# Side-chain swaps in a minibinder against single-stranded DNA-binding protein

Target, single-stranded DNA-binding protein: MTINTVIFSGNLGGDCTTRSTTSGKLIATFSLPVKQGYGEHEKISWVQCRMFGAKAEKLPIYLTRGTKVTVIGQFLLESWTDKDGTEKTTAVVLVNEIDFSSKQENKPQQNQPLASQSGNVTSGSFYDDEIPF

Starting minibinder, 89 residues: GEMRARMRALLRLFMAENGMTIEELRKFMRSDGNEFQAQFMQIAFKVARRIAREEGDPEEAQRIKDEAYDFMDDMEDEFEEILEEMEQS

A model of the two together, with the target as the first chain:
């Protein structure tokens, strides 16, 4: 058994997008910048985080441009050829777990964007009810 | 339907690449579902790239990838039925 697990933190480069498959199920995608280095030598590797199932149905409303998240998932490379014959490679993360830094569960906090709406009205239930994993 | 037939083909390719029997695949999916999903998507990406590149059919390539995601989402309901069909042949 090999290990394939990545953990990335970052701010979304744009709003999470969704598309429907022919069966009506949703696939959700957002990009995260993975940063390395400092100043003028900083490099950014963009990874595509993909969700399906319950995550793709429930989470995109919380995943807006600039939202800070931490994702845990499995890393893949997708190699494909574009219409001009150019070889392309995309870094993909199949999201298993995601944590929102904008969700801060102290008593009623409303300083966050709507996507981070959370109340500590019950212990742990907010994560279970609104961001299922 | 056509989606089910394509998913059977991907599962057979998965089994061949990993040297697995159907029973080993069934066990793997139940014990290591996330790892199965990642490896299954790698197969789907490989097949889609081949279809886009060698057959010049990027729409079919995208369909294969989308159907693989759908299959993984419905895996509990459809996977066992597909395995049973594969065992009968």

In the starting model, helices 3 and 4 of the binder lay against a site formed mostly by β-strands. Its middle was hydrophobic, comprising target Ile27, Phe52, Leu76 and Leu94. Around these lay polar target residues, including Gln74, the basic Arg19, Lys25 and Arg50, and the acidic Glu78 and Glu87. All structures and effects described here were obtained by computation, not by experiment. Each variant was made from the best design so far and compared with it.

## Polar side chains on helices 3 and 4

In simulations of the complex, the p.Asp66Glu variant bound far less favorably than the starting design. Binder Asp66, on helix 4, had formed a salt bridge with target Arg19 and rested against target Thr21. Glutamate keeps the charge but adds a methylene group, so reach may have mattered in this arrangement, although the variant could not be placed reliably enough to tell. The swap was discarded.

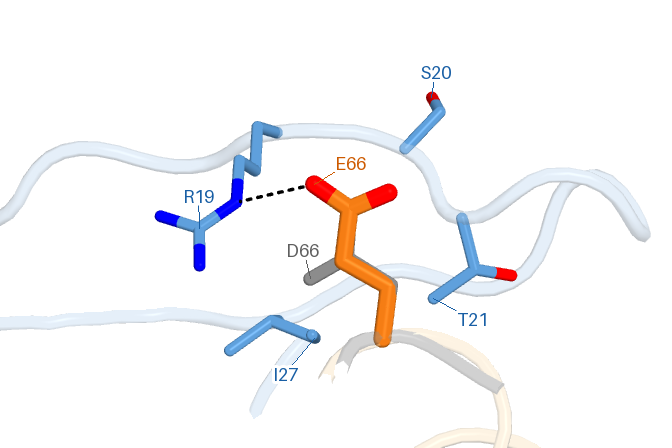
The p.Asp66Glu swap, with the old side chain in gray, the new one in orange, and target Arg19, Ser20, Thr21 and Ile27 in blue. Throughout, dashed lines are the polar contacts of just the one model drawn; the text counts only contacts that most of the models share.

Judged against the starting design, the p.Asn34Thr variant had a looser predicted hold on the target, and it was set aside. Binder Asn34, on helix 3, had hydrogen-bonded to target Gln74 through its backbone, which threonine could in principle also do. No dependable model of the new contacts emerged, but threonine's β-branched side chain may have suited the local helix poorly.

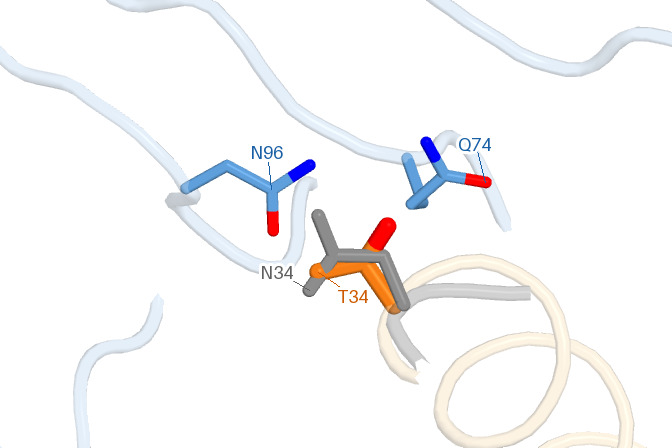
The p.Asn34Thr swap beside target Gln74 and Asn96.

With p.Gln42Val, predicted engagement of the target waned sharply, and the swap was dropped. Binder Gln42, on helix 3, had lain against target Leu76, whereas the variant's placement was uncertain. Valine is more hydrophobic, but it is also shorter and less favorable in a helix, and it may have failed to reach the leucine.

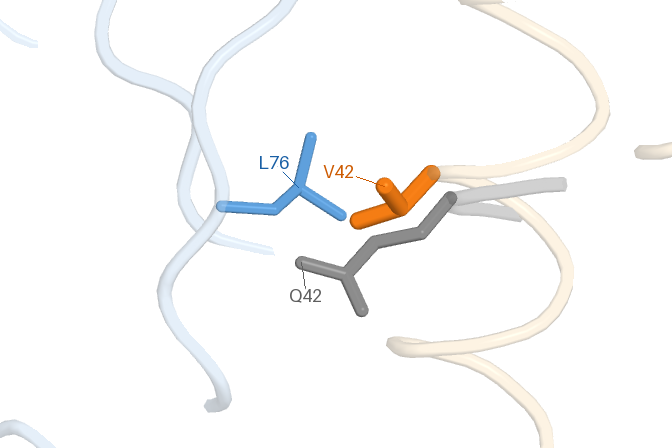
The p.Gln42Val swap beside target Leu76.

The helix 3 swap p.Arg49Met left predicted binding about as it was and was not adopted. Binder Arg49 had contacted target Ser79 and formed a salt bridge with target Glu87. Methionine kept the serine contact, gave up the salt bridge and met target Trp80. The new nonpolar contact plausibly offset the lost charge pair.

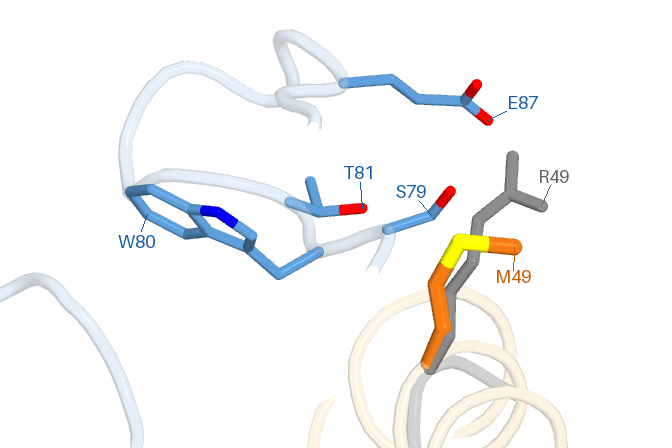
The p.Arg49Met swap with target Ser79, Trp80, Thr81 and Glu87.

## Helix 4 against the target's strands and loops

When modelled with the target, the p.Asp70Asn variant bound much less favorably than the starting design, which remained the best design so far. Binder Asp70 had sat against target Thr21 and hydrogen-bonded to both it and target Ser23. Asparagine is similar in size but replaces a carboxylate oxygen with a hydrogen-bond donor. Without a trustworthy structure of the variant, the cause of the loss remained open.

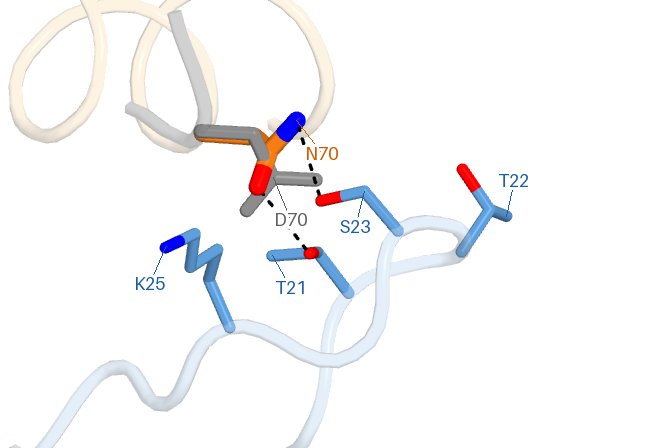
The p.Asp70Asn swap with target Thr21, Thr22, Ser23 and Lys25.

The p.Tyr69Trp variant's computed hold was far looser than that of the best design so far, and it was rejected. Binder Tyr69 had pressed against target Ile27 and Phe52 while hydrogen-bonding to target Arg50. Tryptophan is bulkier and lacks the hydroxyl, so it probably could not fill both roles, though its own contacts were unresolved.

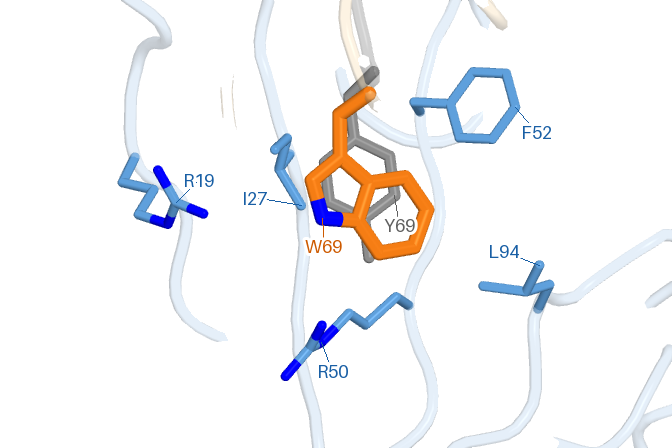
The p.Tyr69Trp swap among target Arg19, Ile27, Arg50, Phe52 and Leu94.

Predicted engagement by the p.Asp70Ala variant persisted essentially unchanged, and the starting design was retained. Alanine lost the contacts with target Thr21 and Ser23 and instead touched target Lys25. Helix 3 also adjusted: binder Glu35 moved its hydrogen bond from target Gln74 to Thr2, binder Met41 moved from target Leu94 to Leu76, and binder Asn34 replaced Ala38 against target Gln74.

The aspartate's charge and hydrogen bonds thus appeared dispensable here, and their loss alone could not explain the asparagine result. The small methyl group may have allowed a compensating adjustment that the amide did not.

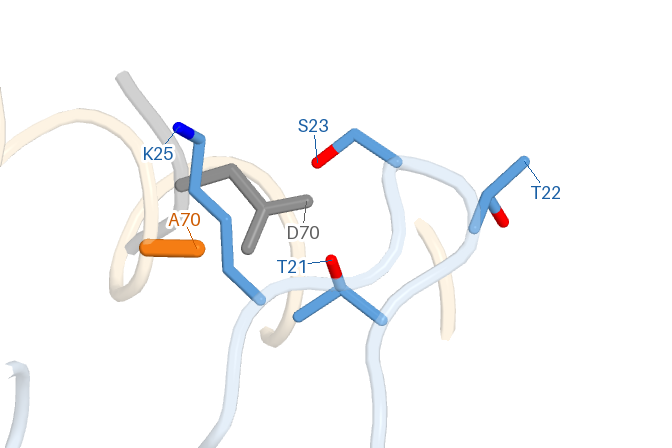
The p.Asp70Ala swap with target Thr21, Thr22, Ser23 and Lys25.

## Helix 3 near target Gln74

In the binder, p.Ala38Met greatly weakened predicted binding and was not kept. Binder Ala38 had fitted against target Gln74 with only a methyl group. The variant had no well-defined position on the target, but a reasonable inference was that methionine crowded a spot where the two proteins approached closely.

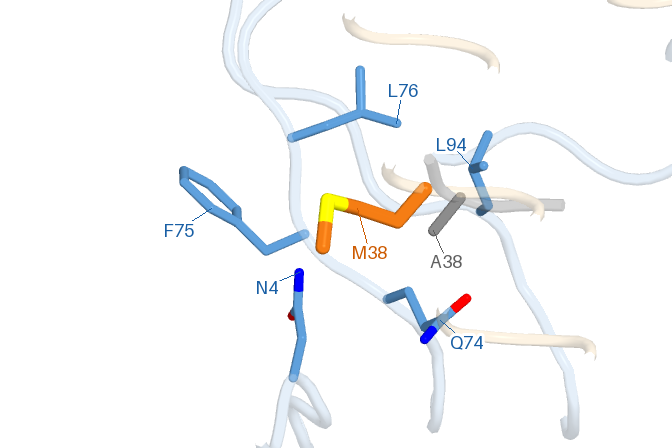
The p.Ala38Met swap with target Asn4, Gln74, Phe75, Leu76 and Leu94.

In the simulated complex, the p.Glu35Gln variant bound far more favorably than the starting design and became the best design so far. Binder Glu35 had hydrogen-bonded to target Gln74, whereas glutamine lay against target Asn4 and hydrogen-bonded to its backbone. Elsewhere, binder Arg53 gained close contact with target Glu87, and binder Asn34 lost its backbone bond to target Gln74. Unlike a carboxylate, an amide can donate a hydrogen bond, and it costs less to remove from water. Either property could have contributed.

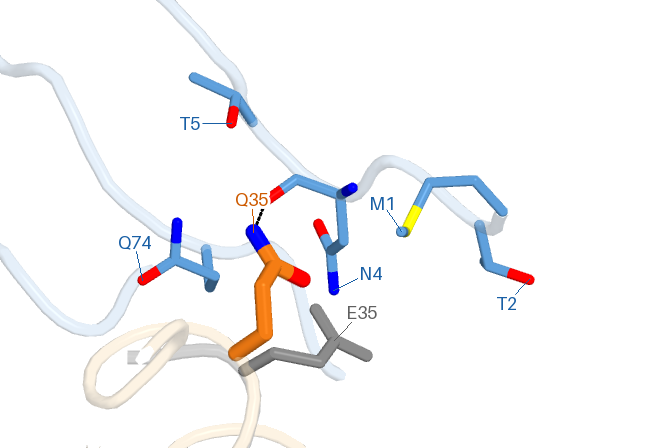
The p.Glu35Gln swap with target Met1, Thr2, Asn4, Thr5 and Gln74.

## Helix 4 near target Arg19, Lys25 and Ile27

Judged against the best design so far, the p.Asp73Ala variant had a much firmer predicted hold, and the swap was carried forward alongside p.Glu35Gln. Binder Asp73 had contacted target Lys25 and formed a salt bridge with it. Alanine instead settled against the hydrophobic target Ile27, and the binder shifted on the site.

New contacts joined binder Phe45 to target Leu77, binder Pro58 to target Thr81, and binder Lys65 to target Glu78. The shift cost the bond from binder Gln35 to target Asn4, the close packing of binder Arg53 with target Glu87, and the salt bridge from binder Asp66 to target Arg19. The gain probably reflected a better overall seating as well as the alanine's own contact.

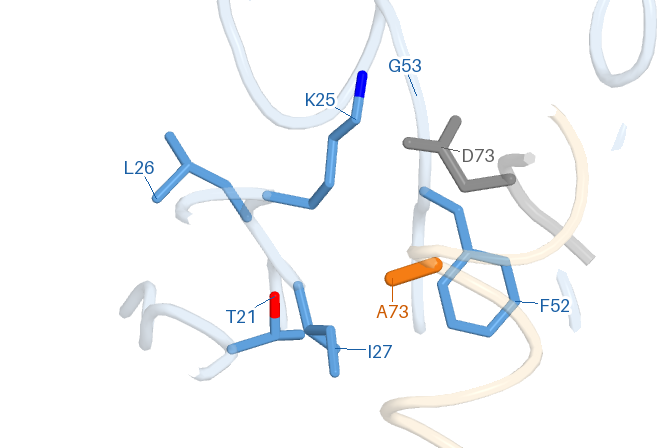
The p.Asp73Ala swap with target Thr21, Lys25, Leu26, Ile27, Phe52 and Gly53.

Modelled engagement by the p.Tyr69Gln variant waned steeply, so tyrosine stayed. In the shifted arrangement, binder Tyr69 had hydrogen-bonded to target Arg50 and Glu78 and leaned on target Arg50 and Phe52. Glutamine can form hydrogen bonds but offers no aromatic face, and the variant could not be positioned with confidence. Together with the tryptophan result, this suggested a need for tyrosine's particular combination of ring and hydroxyl.

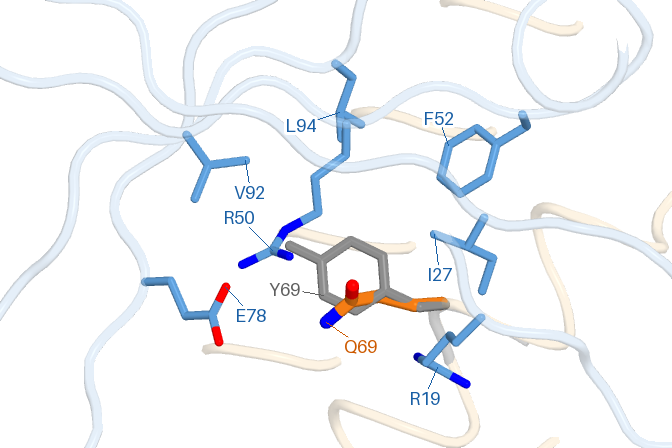
The p.Tyr69Gln variant laid onto the earlier design's pose, with target Arg19, Ile27, Arg50, Phe52 and Glu78 among the residues drawn.

The helix 4 swap p.Asp74Tyr strongly weakened computed binding and was discarded. Binder Asp74, originally paired with target Lys25, had by now come to rest against target Thr21, hydrogen-bonding to it and to target Ser23. Tyrosine lost these bonds and lay against target Lys25. A compact carboxylate apparently suited the two hydroxyls better than a large ring did.

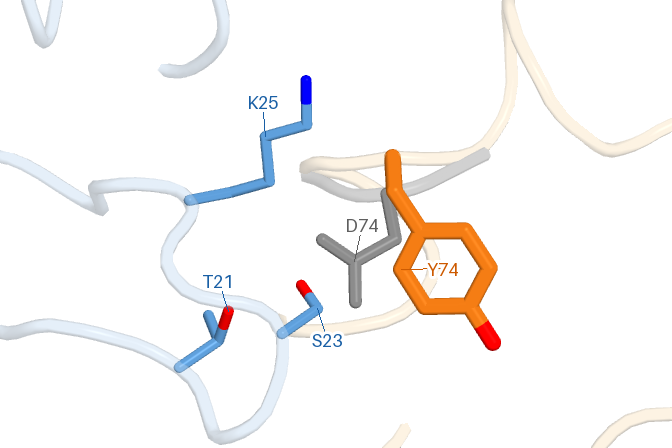
The p.Asp74Tyr swap with target Thr21, Ser23 and Lys25.

Simulated again in this newer background, the p.Asp66Glu variant bound about as favorably as the best design so far and was not adopted. Both aspartate and glutamate only grazed target Arg19, and the variant lost the salt bridge between binder Arg53 and target Glu87. The same swap had been very costly when binder Asp66 held a salt bridge, so the position had probably become tolerant once that role ended.

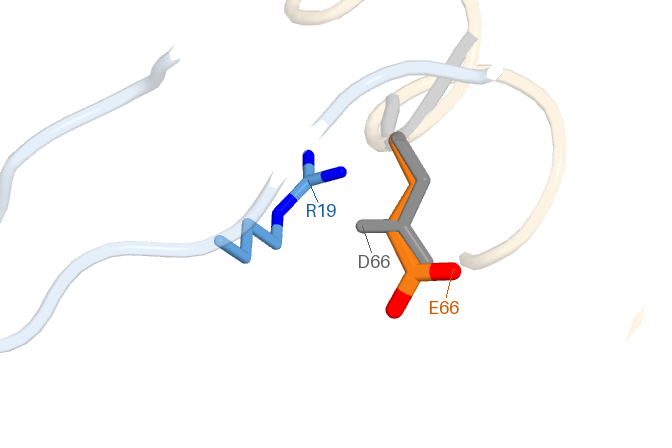
The p.Asp66Glu swap beside target Arg19.

## The binder's framework and the interface rim

The p.Ala9Leu variant's predicted hold was neither appreciably firmer nor looser than that of the best design so far, and alanine was retained. Binder position 9 lay on helix 1, where neither residue made lasting contact with the target. The added hydrophobic surface presumably had nothing on the target to engage.

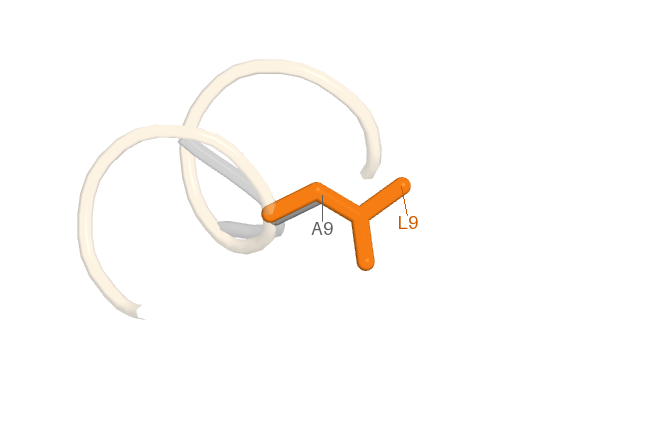
The p.Ala9Leu swap, with no target residue near enough to be drawn.

Computed engagement by the p.Gln35His variant persisted at about the same level, and glutamine stayed. Since the shift, binder Gln35 on helix 3 had only brushed target Met1, Thr2 and Gln74. Histidine made similarly faint contact with the last two, consistent with a loosely constrained position at the edge.

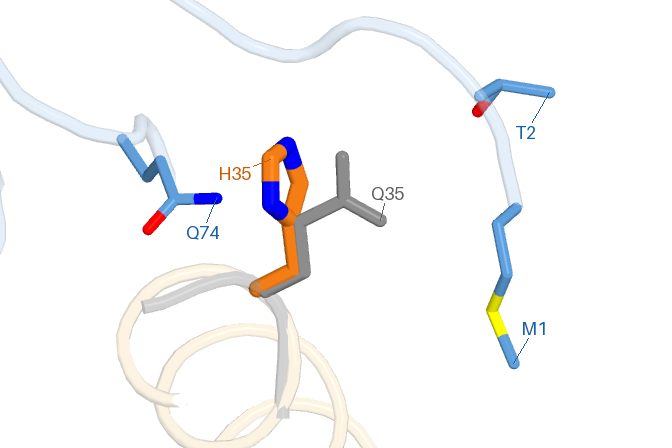
The p.Gln35His swap with target Met1, Thr2 and Gln74.

On helix 4, p.Ala61Gly left predicted binding much as it was and was not carried forward. Neither residue contacted the target consistently, and glycine's tendency to loosen helices had no evident cost. The salt bridge between binder Arg53 and target Glu87 again disappeared without a clear penalty, suggesting that it contributed little.

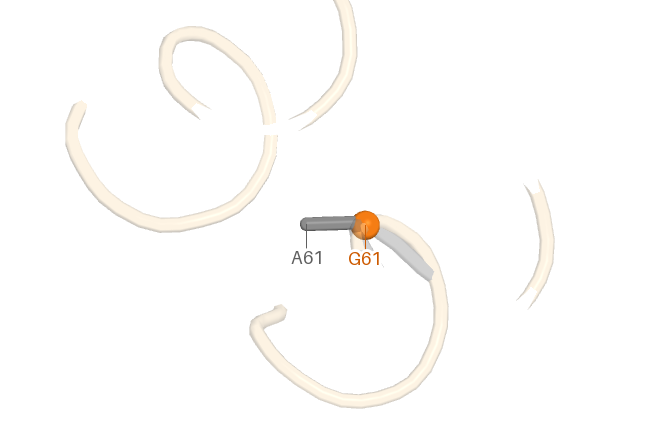
The p.Ala61Gly swap, with no target residue close enough to appear.

In simulations, the p.Asp70Arg variant bound far less favorably than the best design so far and was rejected. In the shifted arrangement, binder Asp70 on helix 4 had formed a salt bridge with target Arg19 while touching target Thr21. No reliable placement was found for the variant. A long cation facing another arginine would likely have brought repulsion and crowding, neither of which alanine would have introduced earlier.

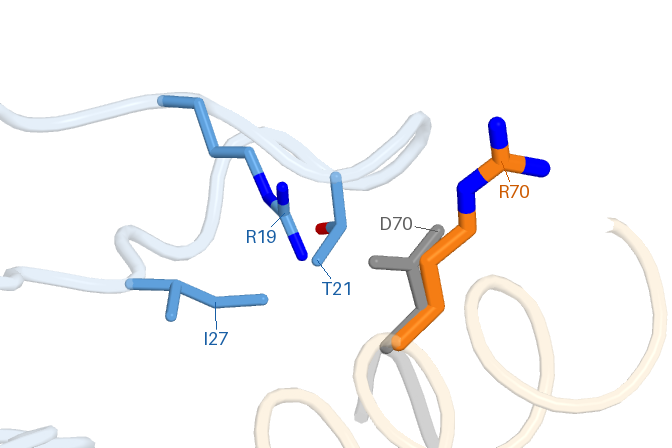
The p.Asp70Arg swap with target Arg19, Thr21 and Ile27.

Compared with the best design so far, the p.Gln35Asn variant had about the same modelled hold and was not adopted. The shorter amide hydrogen-bonded to target Gln74, where glutamine had made only glancing contacts, yet this brought no clear benefit. Because glutamine, histidine and asparagine performed alike, the earlier gain at binder position 35 may have owed more to removing a negative charge than to any particular bond. Glutamate was not retested after the shift, however.

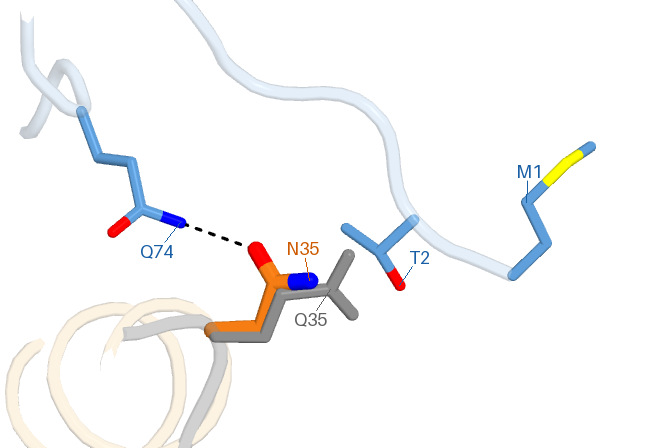
The p.Gln35Asn swap with target Met1, Thr2 and Gln74.

## The whole interface

The best design overall carried p.Glu35Gln and p.Asp73Ala. It was predicted to bind far more favorably than the starting design, and its interface was modelled with confidence.

Final sequence: GEMRARMRALLRLFMAENGMTIEELRKFMRSDGNQFQAQFMQIAFKVARRIAREEGDPEEAQRIKDEAYDFMADMEDEFEEILEEMEQS

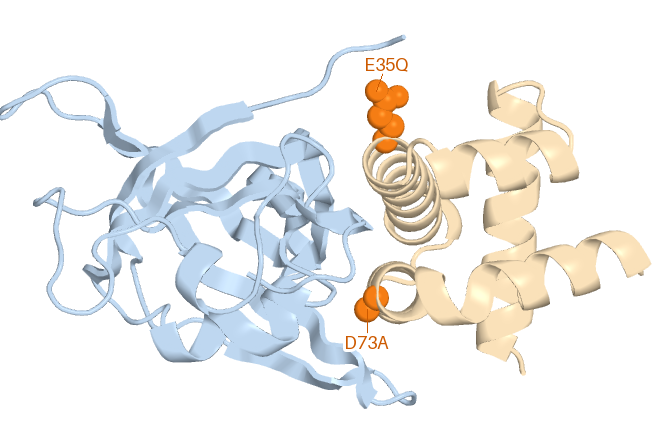
The final complex, with the target in pale blue, the binder in pale orange, and the side chains that differ from the start as orange spheres.

The predictions favored a binder that covered the target's hydrophobic middle. Binder Met41 met target Leu94, binder Gln42 and Phe45 met target Leu76, binder Tyr69 and Met72 met target Phe52, and binder Ala73 met target Ile27. Among the residues compared, the binder fared best with tyrosine at 69, glutamine at 42, asparagine at 34, small alanines at 38 and 73, and a polar, non-acidic side chain at 35.

Around that middle, the favored model paired binder Asp70 with target Arg19, binder Asp74 with target Thr21 and Ser23, binder Asp77 with target Lys25, and binder Lys65 with target Glu78. Binder positions 41, 45, 65, 72 and 77 were never varied, so their importance was inferred from contacts alone. The salt bridges to target Glu87 appeared individually expendable.

The predictions disfavored added bulk at binder positions 38, 69 and 74, loss of the ring at 69, β-branched residues at 34 and 42, and asparagine or arginine at 70. These preferences could depend on how the binder sat, since glutamate at 66 was costly in one arrangement and harmless in the other.